The target is a MaoC-like domain-containing protein.

Target sequence: MTVNVTLDHEPSQVRYLDDIVVGTSWVTRGRTITESDVLTFATWSGDMHPLHTDEEYARTSTFGTRVFHGPGALSVAFGLEMSLGWKIGSAIAFLGIRDWTFLAPVFIGDTLHVREQVVEVTPSRTKPDRGVVATKVEVVNQDDVVTQQGIWTVMLSRRPA

Starting minibinder sequence: SSPKFAELLNKGKKILIKVGKEKGLTDAQAELRATRIVIQFMSILEHYLVGKTDEEIDKIVQEPEFLAIFYDLLSRAPRAIRNS

Structure prediction before any mutation:
Amino acid sequence: MTVNVTLDHEPSQVRYLDDIVVGTSWVTRGRTITESDVLTFATWSGDMHPLHTDEEYARTSTFGTRVFHGPGALSVAFGLEMSLGWKIGSAIAFLGIRDWTFLAPVFIGDTLHVREQVVEVTPSRTKPDRGVVATKVEVVNQDDVVTQQGIWTVMLSRRPA
Amino acid sequence: SSPKFAELLNKGKKILIKVGKEKGLTDAQAELRATRIVIQFMSILEHYLVGKTDEEIDKIVQEPEFLAIFYDLLSRAPRAIRNS
């Protein structure tokens, strides 16, 4: 029997590789995207494209107003997912992102949350104390629109002996 | 352009405006919300419809699976409204 376990937005105990069941899922708290977030990412990254920084320019775009950088919202998603807490102490390394798609714009005033579900657990063939956890990650706005999605992979330790 | 798709988008926007007002938005707020959702939905669809002709799009938007997904997205309550 496969049971999807959705943990409410609760900072949880550390999860080790031994504790991870395919189908386990989490939902983060929400975070509202502000004008300050957009400007901060633009100046920090150097991406000052007028779609993000010039409302008069963006008004004539297909979006009709300024939009948050796709990578900016991805960065916010990392913070939202980390707030779940289950990898603090057990994550050895963030290994990668695959099949990441920017599906819809994120507007100033949008509230984002992350849905994450374990899709694969692969024990290391050479190091018995660890393995790779792959999760499907969705970045979702207040209207339940998935704005970005893909697969994150993390090297996770087993529980210490 | 795809006349069947344009018709669906018009219906969808009207539904979204009605839902927004039923949840307590002003006329202006409901219109803005509906416009933004339509833009976001178009962006999602353009990702999957790249390279397709208007005739191909007309076929896709008439498929029962597509229509089910389309109306399901339109009927979802906003998270902010649901929590208020």

All structures and binding outcomes below are computed predictions, and experiments might show otherwise.

The first variant carries R33K, at a binder arginine in helix 2 that forms a salt bridge with target Asp143. Against the starting design, which is the initial baseline, predicted binding gives a large advantage to the baseline. The variant cannot be placed reliably on the target. Lysine keeps the charge, so arginine's longer reach or forked guanidinium group probably matters.

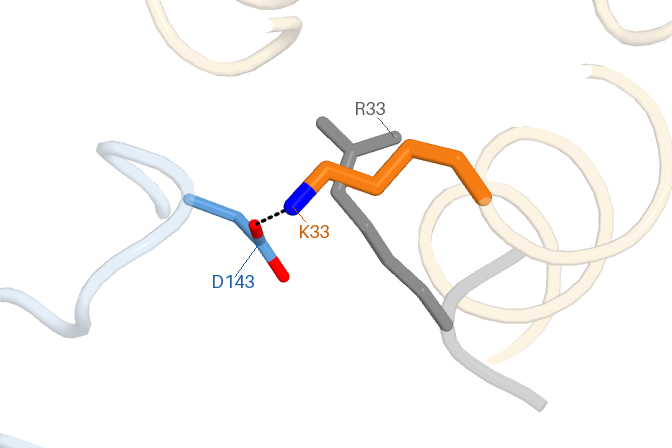
R33K beside target Asp143, with the old side chain in gray, the new one in orange and target residues in blue. Here and below, any dashes link polar atoms that lie close in one sampled model; a bond that most other predictions lack is treated as absent in the text.

A77S alters a binder alanine in helix 4 that has no stable target contact. Relative to the baseline, predicted binding persists essentially unchanged. Ser77 only grazes target Asp143, apparently too lightly to count, and the mutation is not kept.

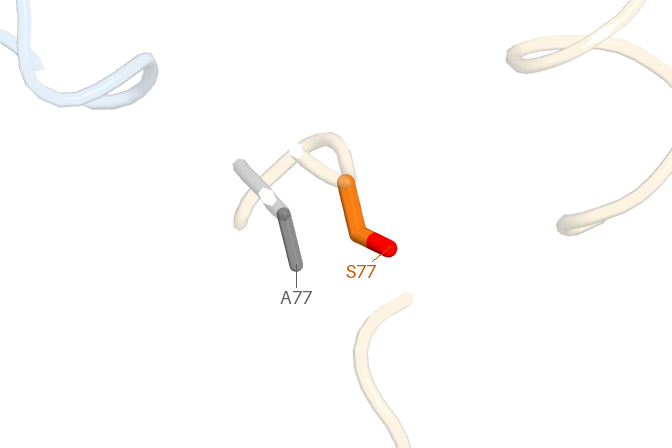
A77S, with no target residue near enough to be drawn.

I39M replaces a helix 2 isoleucine that rests against target Phe63. In predicted binding, this variant is severely impaired, and no dependable bound arrangement emerges. Both side chains are hydrophobic, so the aromatic surface may need the compact, branched shape of isoleucine rather than a flexible chain.

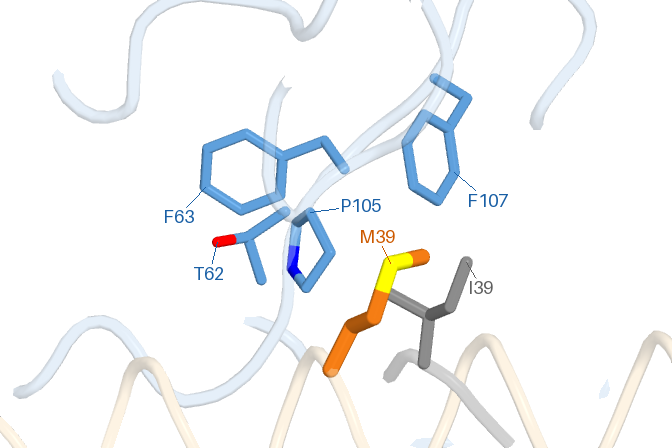
I39M with target Thr62, Phe63, Pro105 and Phe107.

Y48M changes a helix 2 tyrosine that does not consistently reach the target. The mutation is predicted to make a tighter binder than the baseline. Met48 also lacks a stable contact, while binder His47 loses its contact with target Thr101 and binder Arg76 its salt bridge with target Asp144. The contacts do not explain the gain. Y48M enters the baseline.

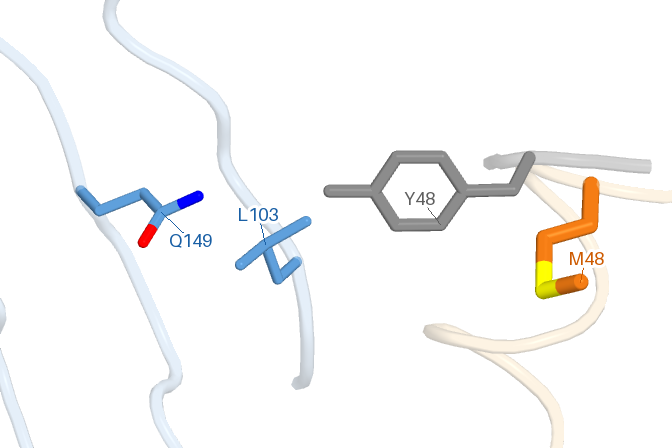
Y48M with target Leu103 and Gln149.

Q29E adds a negative charge at a helix 2 position with no lasting target contact. The computed verdict is that the mutation is inconsequential. Glu29 likewise stays clear of the target, which probably explains the tolerance, and Gln29 is retained.

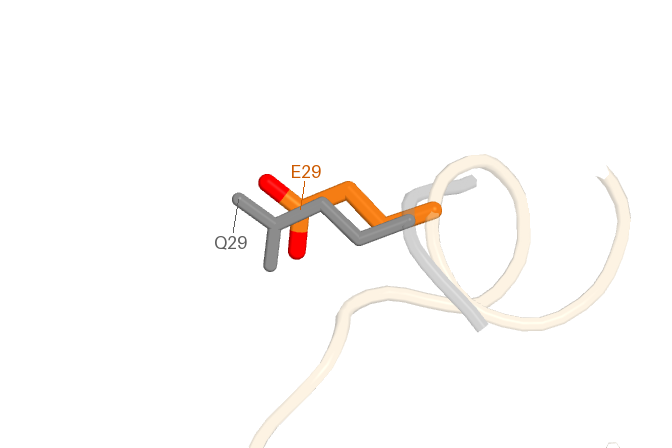
Q29E, with no target residue within drawing range.

A77S is next made in the Y48M background, where binder Ala77 lightly brushes target Asp143. Engineered into this baseline, the mutation loosens predicted binding. Ser77 holds no stable contact, and the binder shifts on the target. Since the same mutation was neutral earlier, its cost seems to depend on the background, and alanine stays.

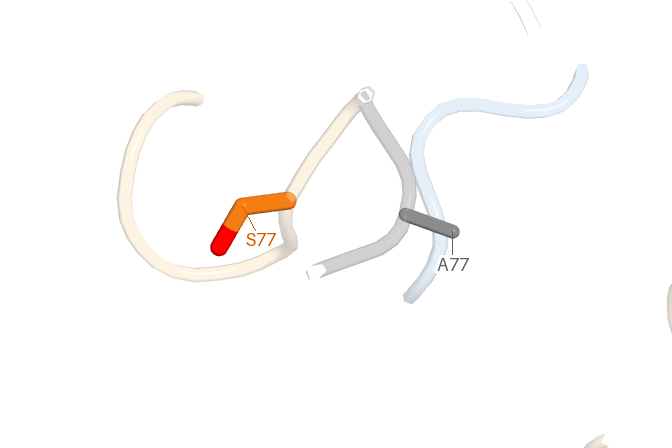
A77S, with the old binder superimposed on the new pose and no target residue close enough to show.

M42K puts a charged side chain in place of a helix 2 methionine that has no regular target partner. Compared with the baseline, the predicted advantage goes to the variant. Lys42 finds no partner either, but binder His47 regains its contact with target Thr101, suggesting an indirect effect on how the helix sits. M42K joins Y48M in the baseline.

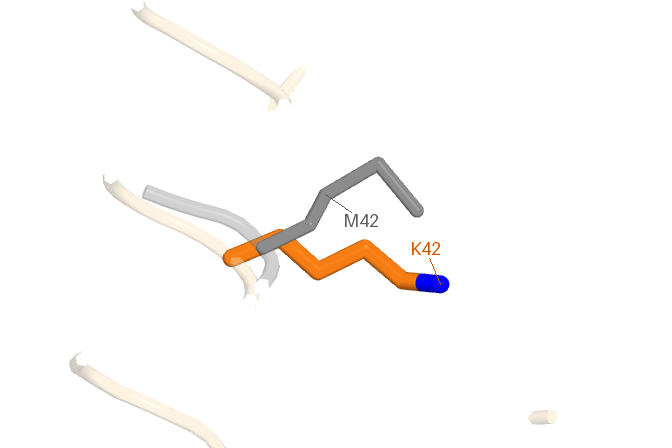
M42K, with no target residue near enough to appear.

P78V replaces a helix 4 proline that makes no persistent target contact. Relative to the baseline, predicted binding improves greatly. Val78 does not engage the target either, so the cause may lie within the binder. Proline lacks a backbone amide hydrogen, and replacing it could steady the helix near the contact residue Arg76. P78V is carried forward.

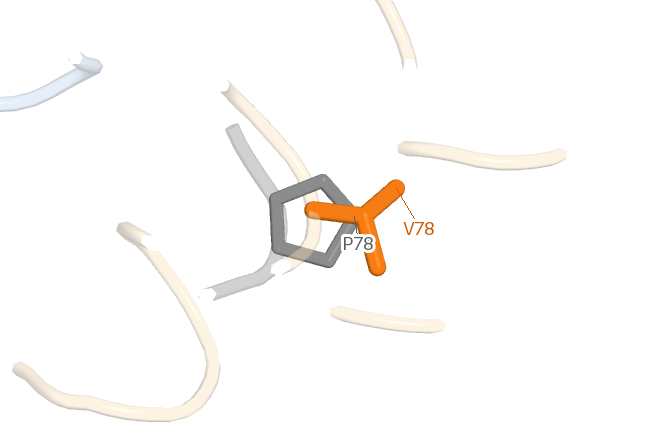
P78V, with no target residue in drawing range.

R76K shortens a helix 4 side chain that lies against target Asp144 and near the like charge of target Arg115. In modelled binding, the variant is about unchanged. Lys76 keeps the Asp144 contact and is no longer close to Arg115. Either basic residue appears to serve here, and the baseline keeps arginine.

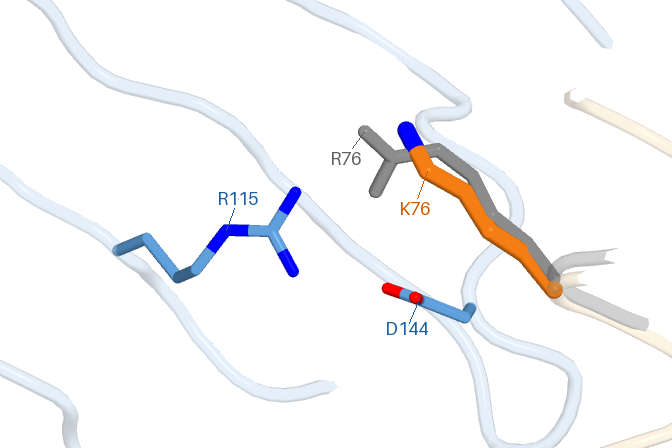
R76K with target Arg115 and Asp144.

R33E reverses the charge of the binder residue that forms the salt bridge to target Asp143. The result is expected to be a far looser binder than the baseline. Glu33 has no stable contact, and the binder adopts a different pose. Repulsion from Asp143 is plausible, but the lysine result suggests that arginine's geometry matters as well as its charge.

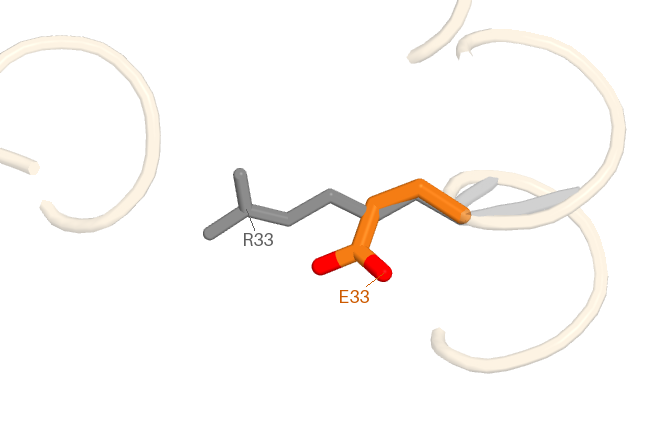
R33E, with the old binder overlaid on the new pose and no target residue near enough to draw.

Q40R alters a helix 2 glutamine that nestles against target Ala104, Pro105 and Phe107 and hydrogen-bonds to the Pro105 backbone, Asp110 and Asn141. The prediction judges it strongly detrimental. Arg40 keeps the packing and the Pro105 bond, reaches target Val145 and forms salt bridges with Asp110 and Asp143. However, the Asn141 bond disappears, binder Arg36 loses its hydrogen bond to the target Ile108 backbone, and binder Ile39 leaves Phe107. The larger side chain probably unseats its neighbors.

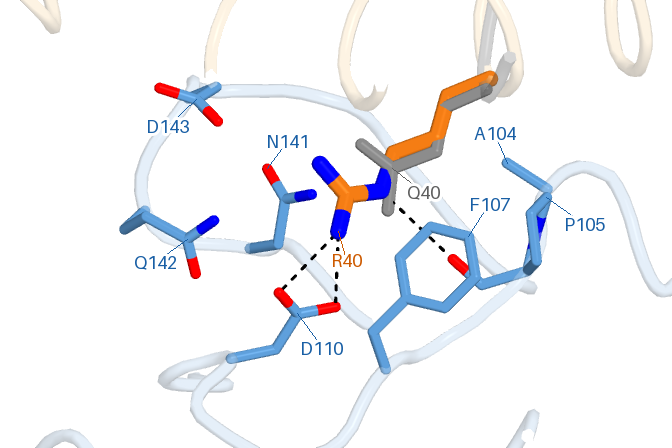
Q40R with target Ala104, Pro105, Phe107, Asp110, Asn141, Gln142 and Asp143.

Q40E swaps the same glutamine, with its packing and hydrogen bonds, for an acid of similar size. Introduced into the baseline, the mutation greatly loosens predicted binding. The binder sits differently, and Glu40 keeps no stable contact. Glutamate cannot donate the amide's hydrogen bonds and would put negative charge beside target Asp110, so matching size alone seems insufficient.

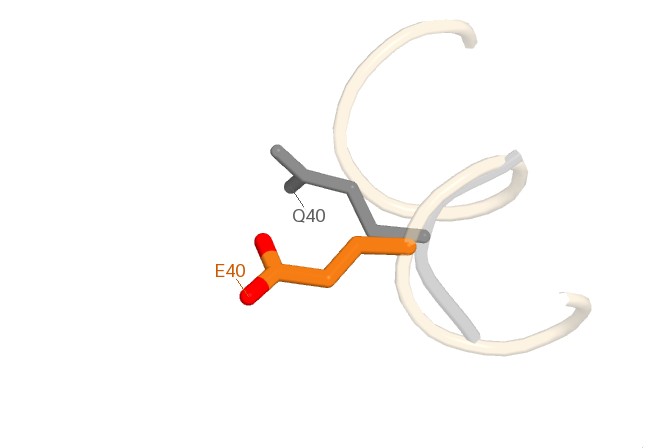
Q40E, with the old binder aligned to the new pose and no target residue close enough to appear.

A80L enlarges a helix 4 alanine that sits against target Asp143. Between variant and baseline, the computed advantage goes to the baseline. Leu80 touches both Asp143 and Asp144, binder Phe41 now meets target Val145, and binder Ser43 meets target Ala104. These added contacts bring no net benefit, perhaps because a bulky hydrocarbon shields the acidic loop from water.

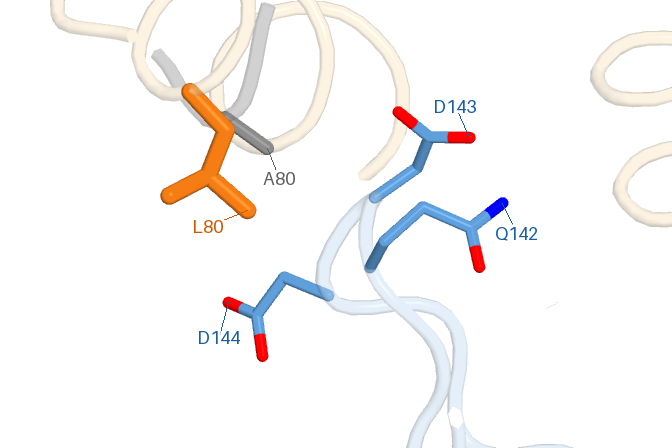
A80L with target Gln142, Asp143 and Asp144.

R36M replaces a helix 2 arginine that lies along target Phe107 and hydrogen-bonds to the target Ile108 backbone. Relative to the baseline, predicted binding deteriorates sharply. Met36 makes no stable contact, and the binder takes another pose. Methionine could offer a nonpolar surface to Phe107, but it lacks the guanidinium group that probably anchors this position.

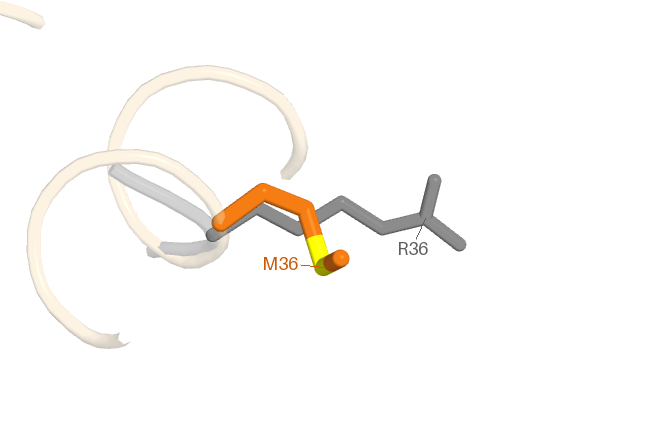
R36M, with the old binder superimposed on the new pose and no target residue within drawing range.

Q40M puts a nonpolar chain in place of the binder glutamine bonded to target Pro105, Asp110 and Asn141. In predicted binding the variant is impaired, though less than with arginine or glutamate. Met40 stays against Ala104, Pro105 and Phe107 and reaches target Val145, but the hydrogen bonds vanish and binder Ile39 loses Phe107. Together, the substitutions suggest that this site suits a neutral, medium-sized side chain able to hydrogen-bond.

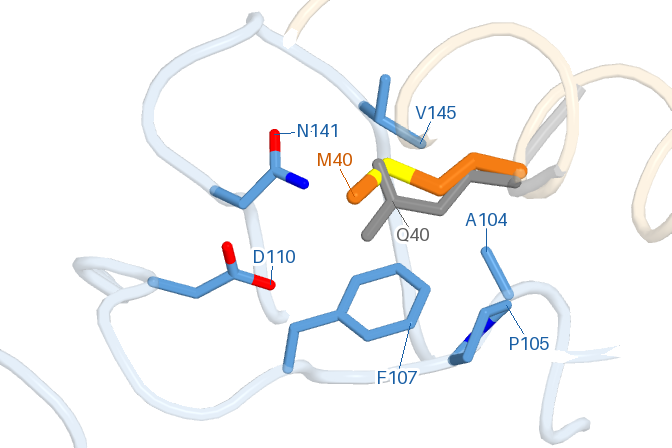
Q40M with target Ala104, Pro105, Phe107, Asp110, Asn141 and Val145.

The best design carries M42K, Y48M and P78V. It is predicted to bind far better than the starting design, with a confidently modelled interface.

Final sequence: SSPKFAELLNKGKKILIKVGKEKGLTDAQAELRATRIVIQFKSILEHMLVGKTDEEIDKIVQEPEFLAIFYDLLSRAVRAIRNS

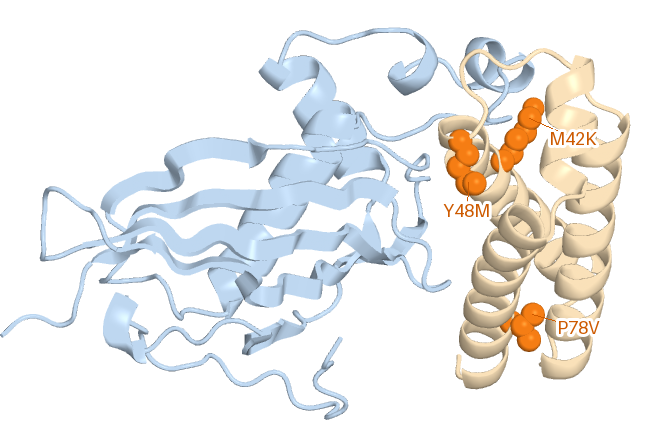
The final complex, with the target in pale blue, the binder in pale orange and side chains that differ from the start as orange spheres.

The predictions favor a binder whose helix 2 carries most of the interface. It needs Arg33 for target Asp143, Arg36 for Phe107 and the Ile108 backbone, branched Ile39 for Phe63 and Phe107, and the neutral amide of Gln40 for Pro105, Asp110 and Asn141. Binder Ile37 also meets Asp143, and Ser43, Ile44 and His47 line the target stretch from Phe102 to Ala104, although these positions remain untested. In helix 4, the predictions accept arginine or lysine at 76 and favor alanine over serine at 77 and over leucine at 80.

They disfavor acids at binder positions 33 and 40, extra bulk at 40 and 80, and even conservative swaps at 33 and 39. The predicted gains all come from residues without stable target contacts, namely Lys42, Met48 and especially Val78, which suggests preserving the contact residues while refining the helices that present them.